Improving a nanobody against a Solirubrobacterales MBL fold metallo-hydrolase

Target sequence: MQTIADGVILLPLAPRFGLNAYLIDDTVLVDTGMPFHHGRIRRLLEGRRLDRIVLTHAHIDHAGTVAHTSADHGAEVLCGAADLADLAAGVSPPIRLGQPLNPVQRAIVRYRPIRAVELKDGAEVGGGFVAVATRGHTPGHMSLWRESDRVLIAGDALFGVSTRLRTGVFPPPKVDQPDPESCRRSIQRLAELRPEIIAFGHGPPLVLDAAHQLSALNAALR

Starting nanobody: QVQLVESGGGLVQPGGSLRLSCAASGIDYDVIVTGWYRQAPGKQRELVARSINGEILEYADSVKGRFTISRDNDKSTVYLQMNSLKPEDTAVYYCNILEIDYIPRKITESWGQGTQVTVSS

Predicted starting complex, target first:
């Protein structure tokens, strides 16, 4: 566990910041890992009671334990509107391959379903954070923004590590951009916030020159 | 590199039981699939049992109700409990693990060396 800003704790779920969740004010969980991370999340949350779970998006590596973790705490689940159907089906968007999925492909796209409440752009989620719509990686992707200390929890709208394992701030890998123009517009929106700290779904938090690095990335994508 | 070492094979009479173990070392990433395969002489390797995401258990029809896959996460060990063994279960049994890395999103497959199971009078 690592405190990255006031009331914000990074929960590492995989080695080398391969997959992250976040805890806000000990009561709001942001993302829930893979299905097999339920035990790890339970241990990381020992002694805490969640009011709310906020999903950045419905991919299995972020929503994987949401049904179990919500049940453990009686916590309300929030997610962007365009991802709600995938949560209710327990399936990662998108999965259209034109042929039947093999057992491994089924495992990496399906999780226990849950009905979540719509998280709207601009909605307050706790700890001074508001939701910011950042569609593209998924249709309903949401980031969380706290203006007072300029902390961005980006989800997968931005990556803190490249496909060549360099740390920094990067777009989602090309294979993870089903709507590249929306991904680019979302990055532009986030760059305009000029965050002091960027926390990612994948990669270590960026705490040094974050606004400048994100601005440079945005300029390079034009 | 993942190293998988199978043990617990041997000679057993029809109707007997064996417990196969697969000790894993060098795991760097999350394990999403654990499985057992077998290969009889002159035949192709076939799936026996697998556990997907720790939630989905799949068995070959020929072993359903007789074999059980399980795992000890604390010891990084995968098991296959084999009951009511038949001569047609005679084969080399292989352990298999799939790991997932999230950046880049990549699945890495690893196999053990195999352990012989012989079911004969």
């Amino acid at each position: 566990m690592q405190t990255i800003a006031d009331g914000v704790i990074l929960l590492p779920l995989a080695p080398r910041f391969g997959l992250n969740a976040y805890l806000i004010d000990d009561t709001v969980l942001v993302d829930t890992g893979m299905p097999f991370h339920h035990g790890r999340i339970r241990r990381l949350l020992e002694g805490r009671r969640l009011d709310r779970i906020v999903l950045t998006h419905a991919h299995i590596d972020h929503a994987g334990t949401v049904a179990h973790t919500s049940a453990d705490h009686g916590a309300e689940v929030l997610c962007g509107a365009a991802d709600l159907a995938d949560l209710a089906a327990g399936v990662s968007p998108p999965i259209r391959l034109g042929q039947p999925l093999n057992p491994v492909q089924r495992a990496i796209v399906r999780y226990r379903p849950i009905r979540a409440v719509e998280l709207k752009d601009g909605a307050e989620v706790g700890g001074g954070f508001v939701a910011v719509a950042t569609r593209g990686h998924t249709p309903g992707h949401m980031s969380l923004w706290r203006e007072s200390d300029r902390v961005l929890i980006a989800g997968d709208a931005l990556f803190g590590v490249s496909t060549r394992l360099r740390t920094g701030v990067f777009p989602p890998p090309k294979v993870d951009q089903p709507d590249p123009e929306s991904c680019r517009r979302s990055i532009q929106r986030l760059a305009e916030l000029r965050p002091e700290i960027i926390a990612f779904g994948h990669g270590p938090p960026l705490v040094l020159d974050a606004a400048h690095q994100l601005s440079a990335l945005n300029a390079a994508l034009r | 590199q993942v190293q998988l070492v199978e043990s617990g094979g041997g000679l057993v009479q029809p109707g007997g039981s064996l417990r196969l173990s697969c000790a894993a070392s060098g795991i760097d990433y999350d394990v999403i699939v654990t499985g057992w395969y077998r290969q009889a002489p002159g035949k192709q390797r076939e799936l026996v049992a697998r556990s997907i995401n720790g939630e989905i258990l799949e068995y070959a029809d020929s072993v359903k109700g007789r074999f059980t896959i399980s795992r000890d996460n604390d010891k990084s060990t995968v098991y296959l409990q084999m009951n009511s063994l038949k001569p047609e279960d005679t084969a080399v049994y292989y352990c298999n693990i799939l790991e997932i890395d999230y950046i880049p999103r990549k699945i890495t497959e690893s196999w053990g060396q195999g352990t012989q199971v012989t079911v004969s009078s």

The target site combines helical residues, including F36, H37, V104 and I108, with loop residues, including R16, L19, M34, D61, V161 and H202. All three binding loops of the nanobody (CDR1, CDR2 and CDR3) reach it. Numbering is sequential along each chain and follows no antibody scheme. All structures and outcomes here are computed, so real binding may differ.

Every mutation is in the nanobody, and each variant is compared with the parent, the best design up to that point.

Problem: I100, in CDR3, has no lasting contact with the target. What does I100L do?

Solution: Predicted binding is about the same, and the parent stays. L100 reaches the target's M34, and the nanobody's D28 gains a backbone hydrogen bond to target R16, without a clear benefit.

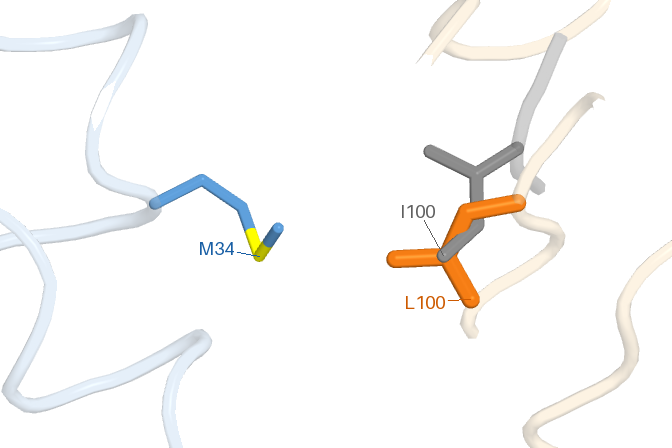
I100L near target M34, with the old side chain in gray, the new one in orange and target residues in blue. These views use one predicted model apiece and draw its polar contacts as dashes; only those that persist from model to model count as bonds in the text.

Problem: D28, in CDR1, only grazes target P15 and R16. How does D28L fare?

Solution: The calculation favors it, and it becomes the parent. L28 makes a backbone hydrogen bond to target R16, and the nanobody's P104 now meets target P173. A backbone bond needs no particular side chain, so the gain may reflect how the loops settle.

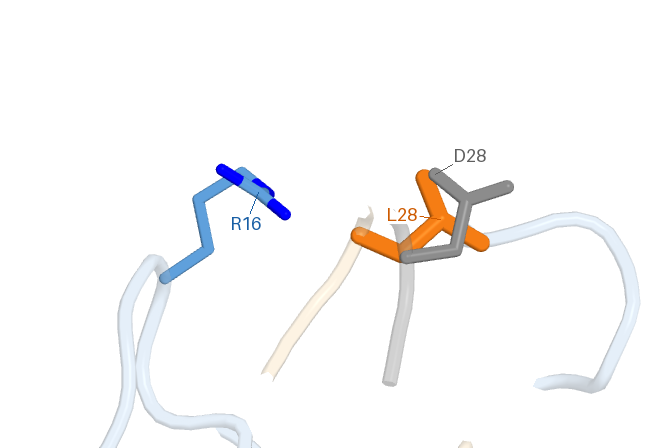
D28L beside target R16, with the old binder laid onto the new pose.

Problem: Y29 rests against target G18, while E55, in CDR2, brushes target P35 and H68. What follows from Y29R/E55L?

Solution: The predicted effect is neutral, so the parent is kept. R29 has no steady partner, while L55 settles against target P35. The changes may cancel, or both may matter little.

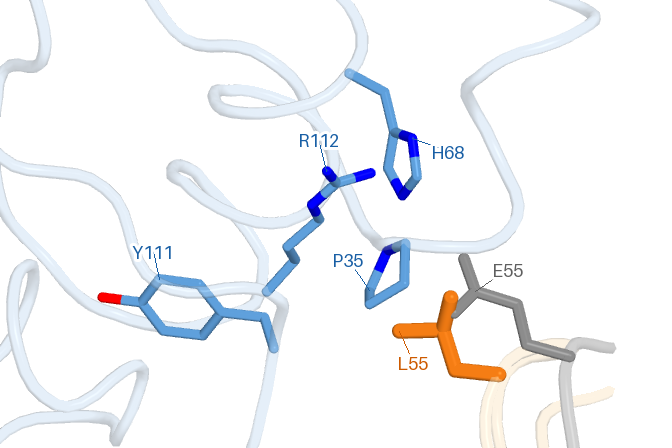
E55L with target P35, H68, Y111 and R112.

Problem: L28 hydrogen-bonds to target R16 through the backbone, Y29 touches target G18, and Y102, in CDR3, lies against target A14, G18, L19, M34, D61 and H202. What about L28M/Y29F/Y102G?

Solution: This variant is far less likely to bind, by the model, which cannot place it reliably. Glycine removes a broadly connected ring and loosens the loop, making Y102G the main suspect, though the other mutations may contribute.

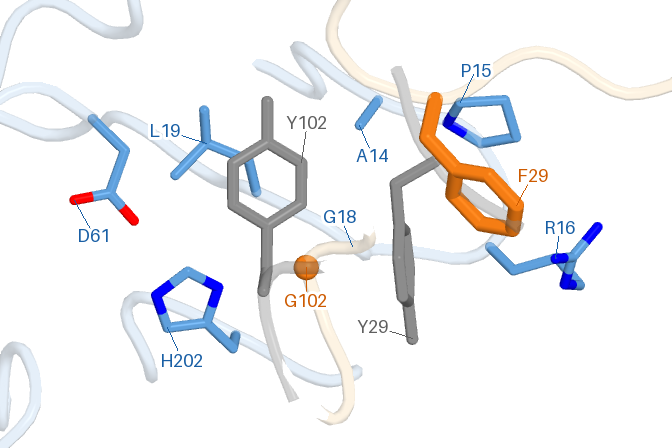
Y102G and Y29F amid target A14, R16, G18, L19, D61 and H202.

Problem: The nanobody's I103 sits against target F159, V161 and H202. What is the effect of I103F?

Solution: Predicted binding is weaker, and no dependable pose emerges. The rigid phenyl ring is probably too bulky for the space that isoleucine occupies.

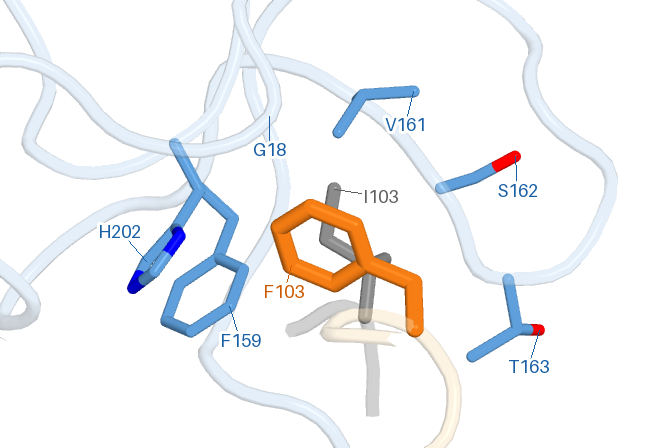
I103F near target F159, V161 and H202.

Problem: Y102 spans the target's surface from A14 and L19 to M34, D61 and H202. How does Y102L compare?

Solution: It is a poorer predicted binder. The pose shifts, L102 retains only target L19, and the nanobody's P104 loses target T163 and P173. A new hydrogen bond from E55 to target H68 and a salt bridge from D101 to target R16 do not compensate. Leucine seems unable to replace the broad ring and its polar tip.

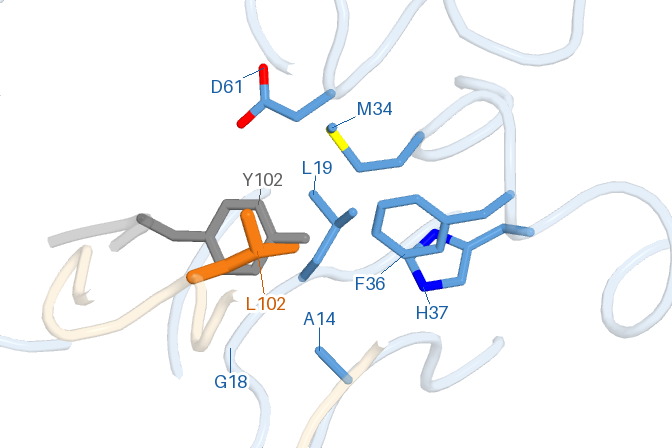
Y102L among target A14, G18, L19, M34 and D61.

Problem: With the nanobody's I103 against target F159, V161 and H202, what does I103V do?

Solution: The calculation shows no real preference, and the parent stands. Valine keeps the same partners, suggesting that a compact, branched side chain is enough here.

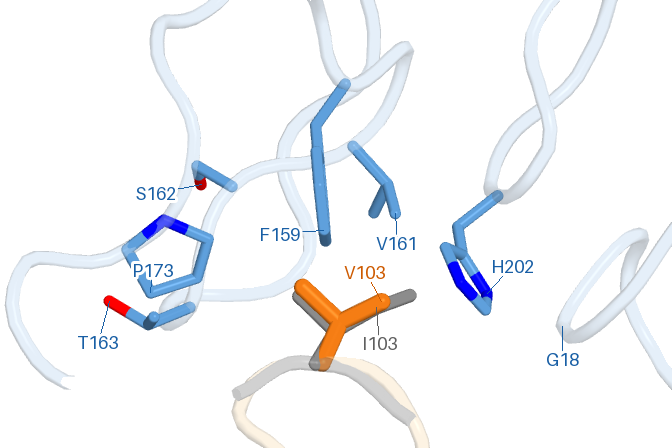
I103V near target F159, V161 and H202.

Problem: In CDR2, N53 contacts target P35, and E55 skims target P35 and H68. What comes of N53A/E55I?

Solution: The predicted effect is positive, and both mutations are carried forward. A53 touches target F36, while I55 has no steady contact. The nanobody's L98 gains target V104, although its I52 loses target A107 and its P104 loses target T163. A small nonpolar residue may suit the face of F36, but neither mutation is tested alone.

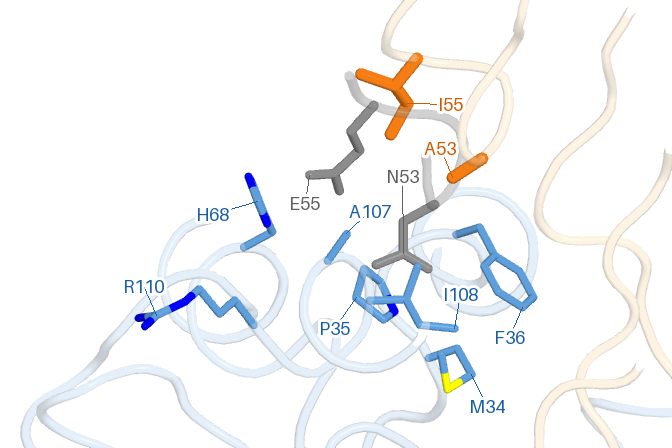
N53A and E55I near target P35, F36 and H68.

Problem: I32, in CDR1, leans on target F36 and I108, and I107, in CDR3, on target Q105 and I108. How does I32F/I107P fare?

Solution: It is strongly disfavored by the calculation, with no trustworthy pose. Phenylalanine may crowd the hydrophobic patch, proline may distort CDR3, or both may happen.

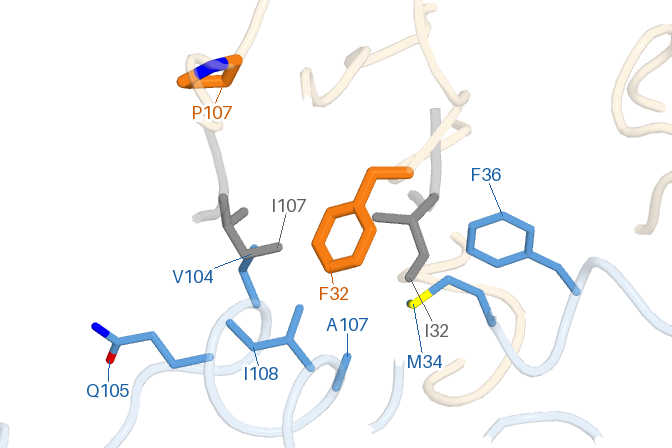
I32F and I107P near target F36, Q105 and I108.

Problem: I32 touches target F36 and I108, and I100 now touches target M34. R105 contacts target I95, forms a salt bridge with target D61 and hydrogen-bonds to target S92. What does I32L/I100L/R105M do?

Solution: Predicted binding is stronger, and this is the new parent. L32 keeps its partners, L100 covers target M34, F36 and I108, and M105 lies against target I60 and D61. Y29 loses target G18. Fuller nonpolar packing plausibly outweighs the lost salt bridge. I100L alone was neutral in the starting design, so the credit stays with the combination.

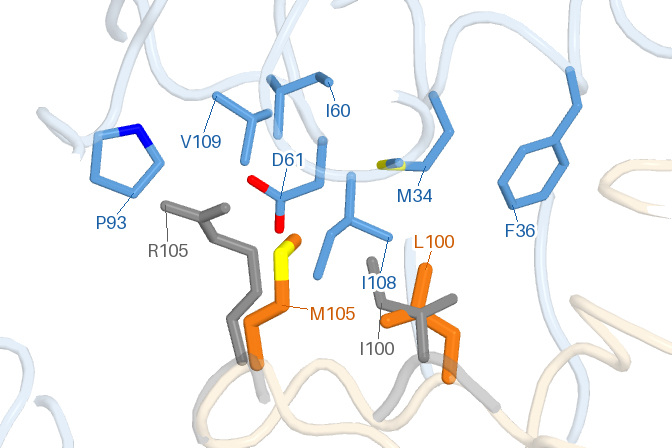
R105M and I100L with target M34, F36, I60, D61 and I108.

Problem: D30 touches target A14 and F36 and hydrogen-bonds to target H37. I52 contacts target P103 and V104, and M105 contacts target I60 and D61. What happens with D30L/I52W/M105W?

Solution: The result is a much poorer predicted binder whose placement is uncertain. Leucine cannot make the side-chain hydrogen bonds of aspartate, and the tryptophans may not fit. These causes cannot be separated.

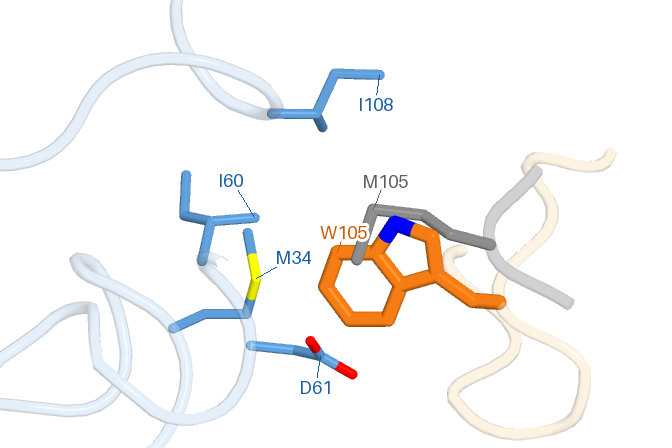
M105W near target M34, I60, D61 and I108, with the variant laid onto the earlier design's pose.

Problem: A53 meets target F36, L100 meets target M34, F36 and I108, and Y102 meets target A14, L19, M34, D61 and H202. How does A53Y/L100F/Y102W compare?

Solution: The predicted effect is strongly negative, and the model finds no convincing arrangement. Each mutation adds bulk around target M34 or F36, so overcrowding is a reasonable guess.

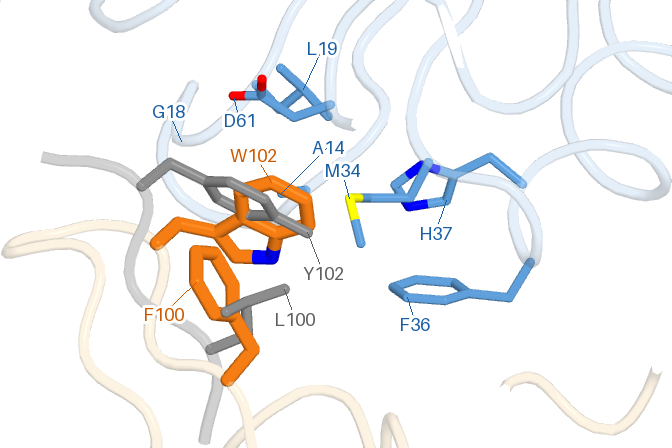
Y102W and L100F around target L19, M34, F36 and D61.

Problem: L32 lies on target F36 and I108, I52 on target P103 and V104, and Y102 between target L19, M34 and their neighbors. What follows from L32M/I52Y/Y102M?

Solution: Predicted binding is far weaker, with no reliable pose. Losing the tyrosine ring at 102 is a likely cause, as with Y102L, though the larger residue at 52 or the more flexible one at 32 could add to it.

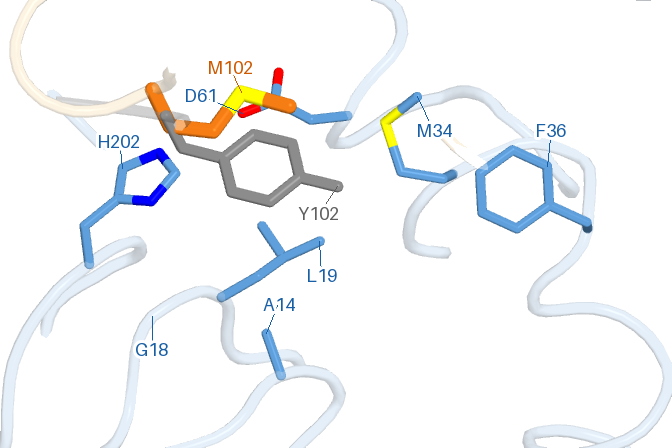
Y102M among target A14, L19, M34, D61 and H202.

Problem: E58 brushes target P103, L98 grazes target V104, and L100 nestles against target M34, F36 and I108. What about E58L/L98Y/L100R?

Solution: By the model, it is much less likely to bind, and its pose is unresolved. Arginine would bring a charge into a nonpolar patch, which is probably costly, but its effect is not isolated.

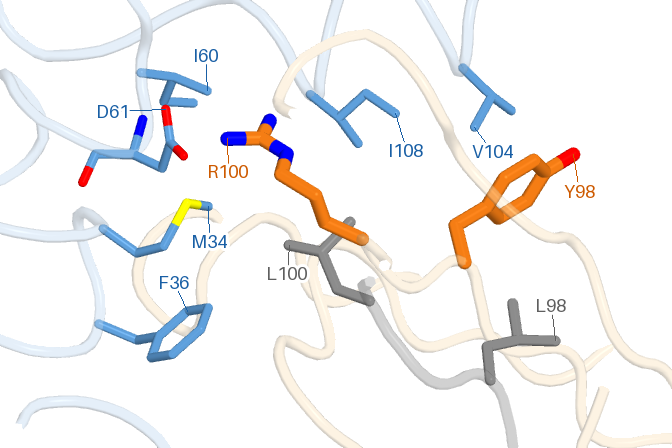
L100R and L98Y near target M34, F36, V104 and I108.

Problem: L28 rests on target R16, Y29 skims target P15 and L165, and I56, in CDR2, has no steady contact. What does L28D/Y29S/I56T do?

Solution: It is a better predicted binder and takes over as parent. D28 touches target R16 and adds a salt bridge, S29 grazes target P15, and T56 stays clear. The charge pair may help, as may the smaller polar residues. Aspartate lost to leucine at 28 earlier, so its value seems to depend on its surroundings, or the gain comes from the accompanying mutations.

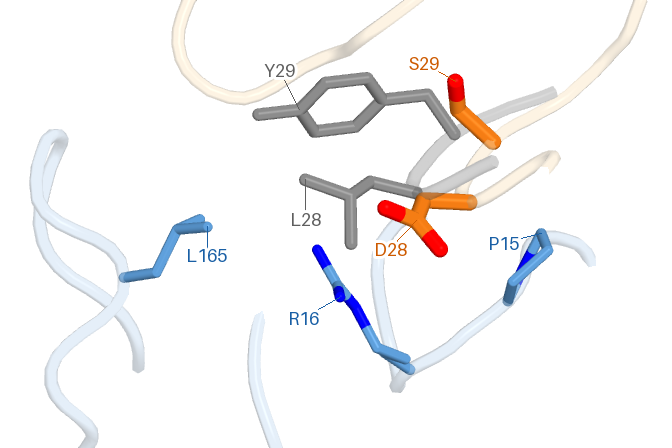
L28D and Y29S with target P15, R16 and L165.

Problem: S29 lightly touches target P15, I55 has no steady partner, and M105 contacts target D61. How does S29F/I55E/M105R fare?

Solution: The calculation strongly disfavors it, and the parent remains. F29 still only grazes target P15, and E55 finds no partner. R105 makes glancing contact with target I60, D61, S92 and P93 without restoring the salt bridge, and the nanobody's P104 loses target P173. Arginine may unsettle CDR3 here, though the other mutations could share responsibility.

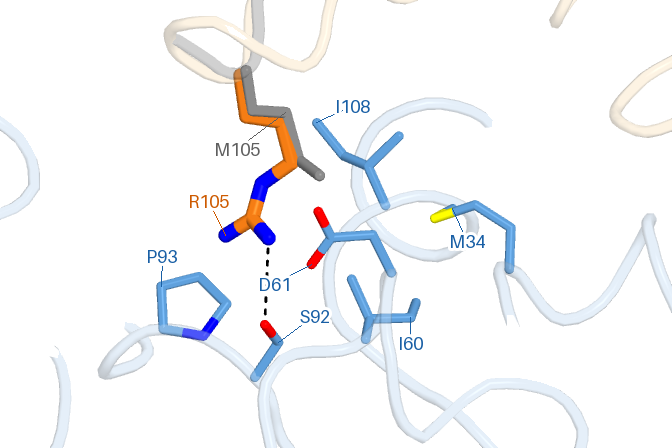
M105R near target I60, D61, S92 and P93.

The best design overall carries Y29S/I32L/N53A/E55I/I56T/I100L/R105M, with D28 restored. It is a far better predicted binder than the start, and the model is confident of its interface.

Final nanobody: QVQLVESGGGLVQPGGSLRLSCAASGIDSDVLVTGWYRQAPGKQRELVARSIAGITLEYADSVKGRFTISRDNDKSTVYLQMNSLKPEDTAVYYCNILELDYIPMKITESWGQGTQVTVSS

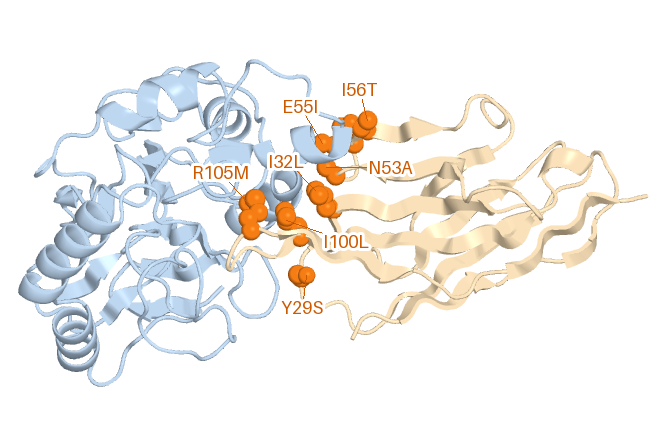
The final complex, with the target in pale blue, the binder in pale orange and side chains that differ from the start as orange spheres.

For this target, the predictions favor tyrosine at nanobody position 102, spanning target A14, L19, M34, D61 and H202, and isoleucine or valine at 103, against target F159, V161 and H202. Beside these, the nanobody's P104 meets target P173 and V175, and M105 meets target D61. Leucines at 32 and 100 and alanine at 53 cover the hydrophobic patch around target F36, while V33 and I52 rest on target V104. Aspartates at 28 and 30 supply polar links to target R16 and H37.

The clearest changes to avoid, by the model, are leucine at 102 and phenylalanine at 103, each disfavored alone. Evidence from combined mutations also cautions against other replacements of Y102, larger aromatics at 32, 52, 53, 100 or 105, proline at 107, and a charge at 100.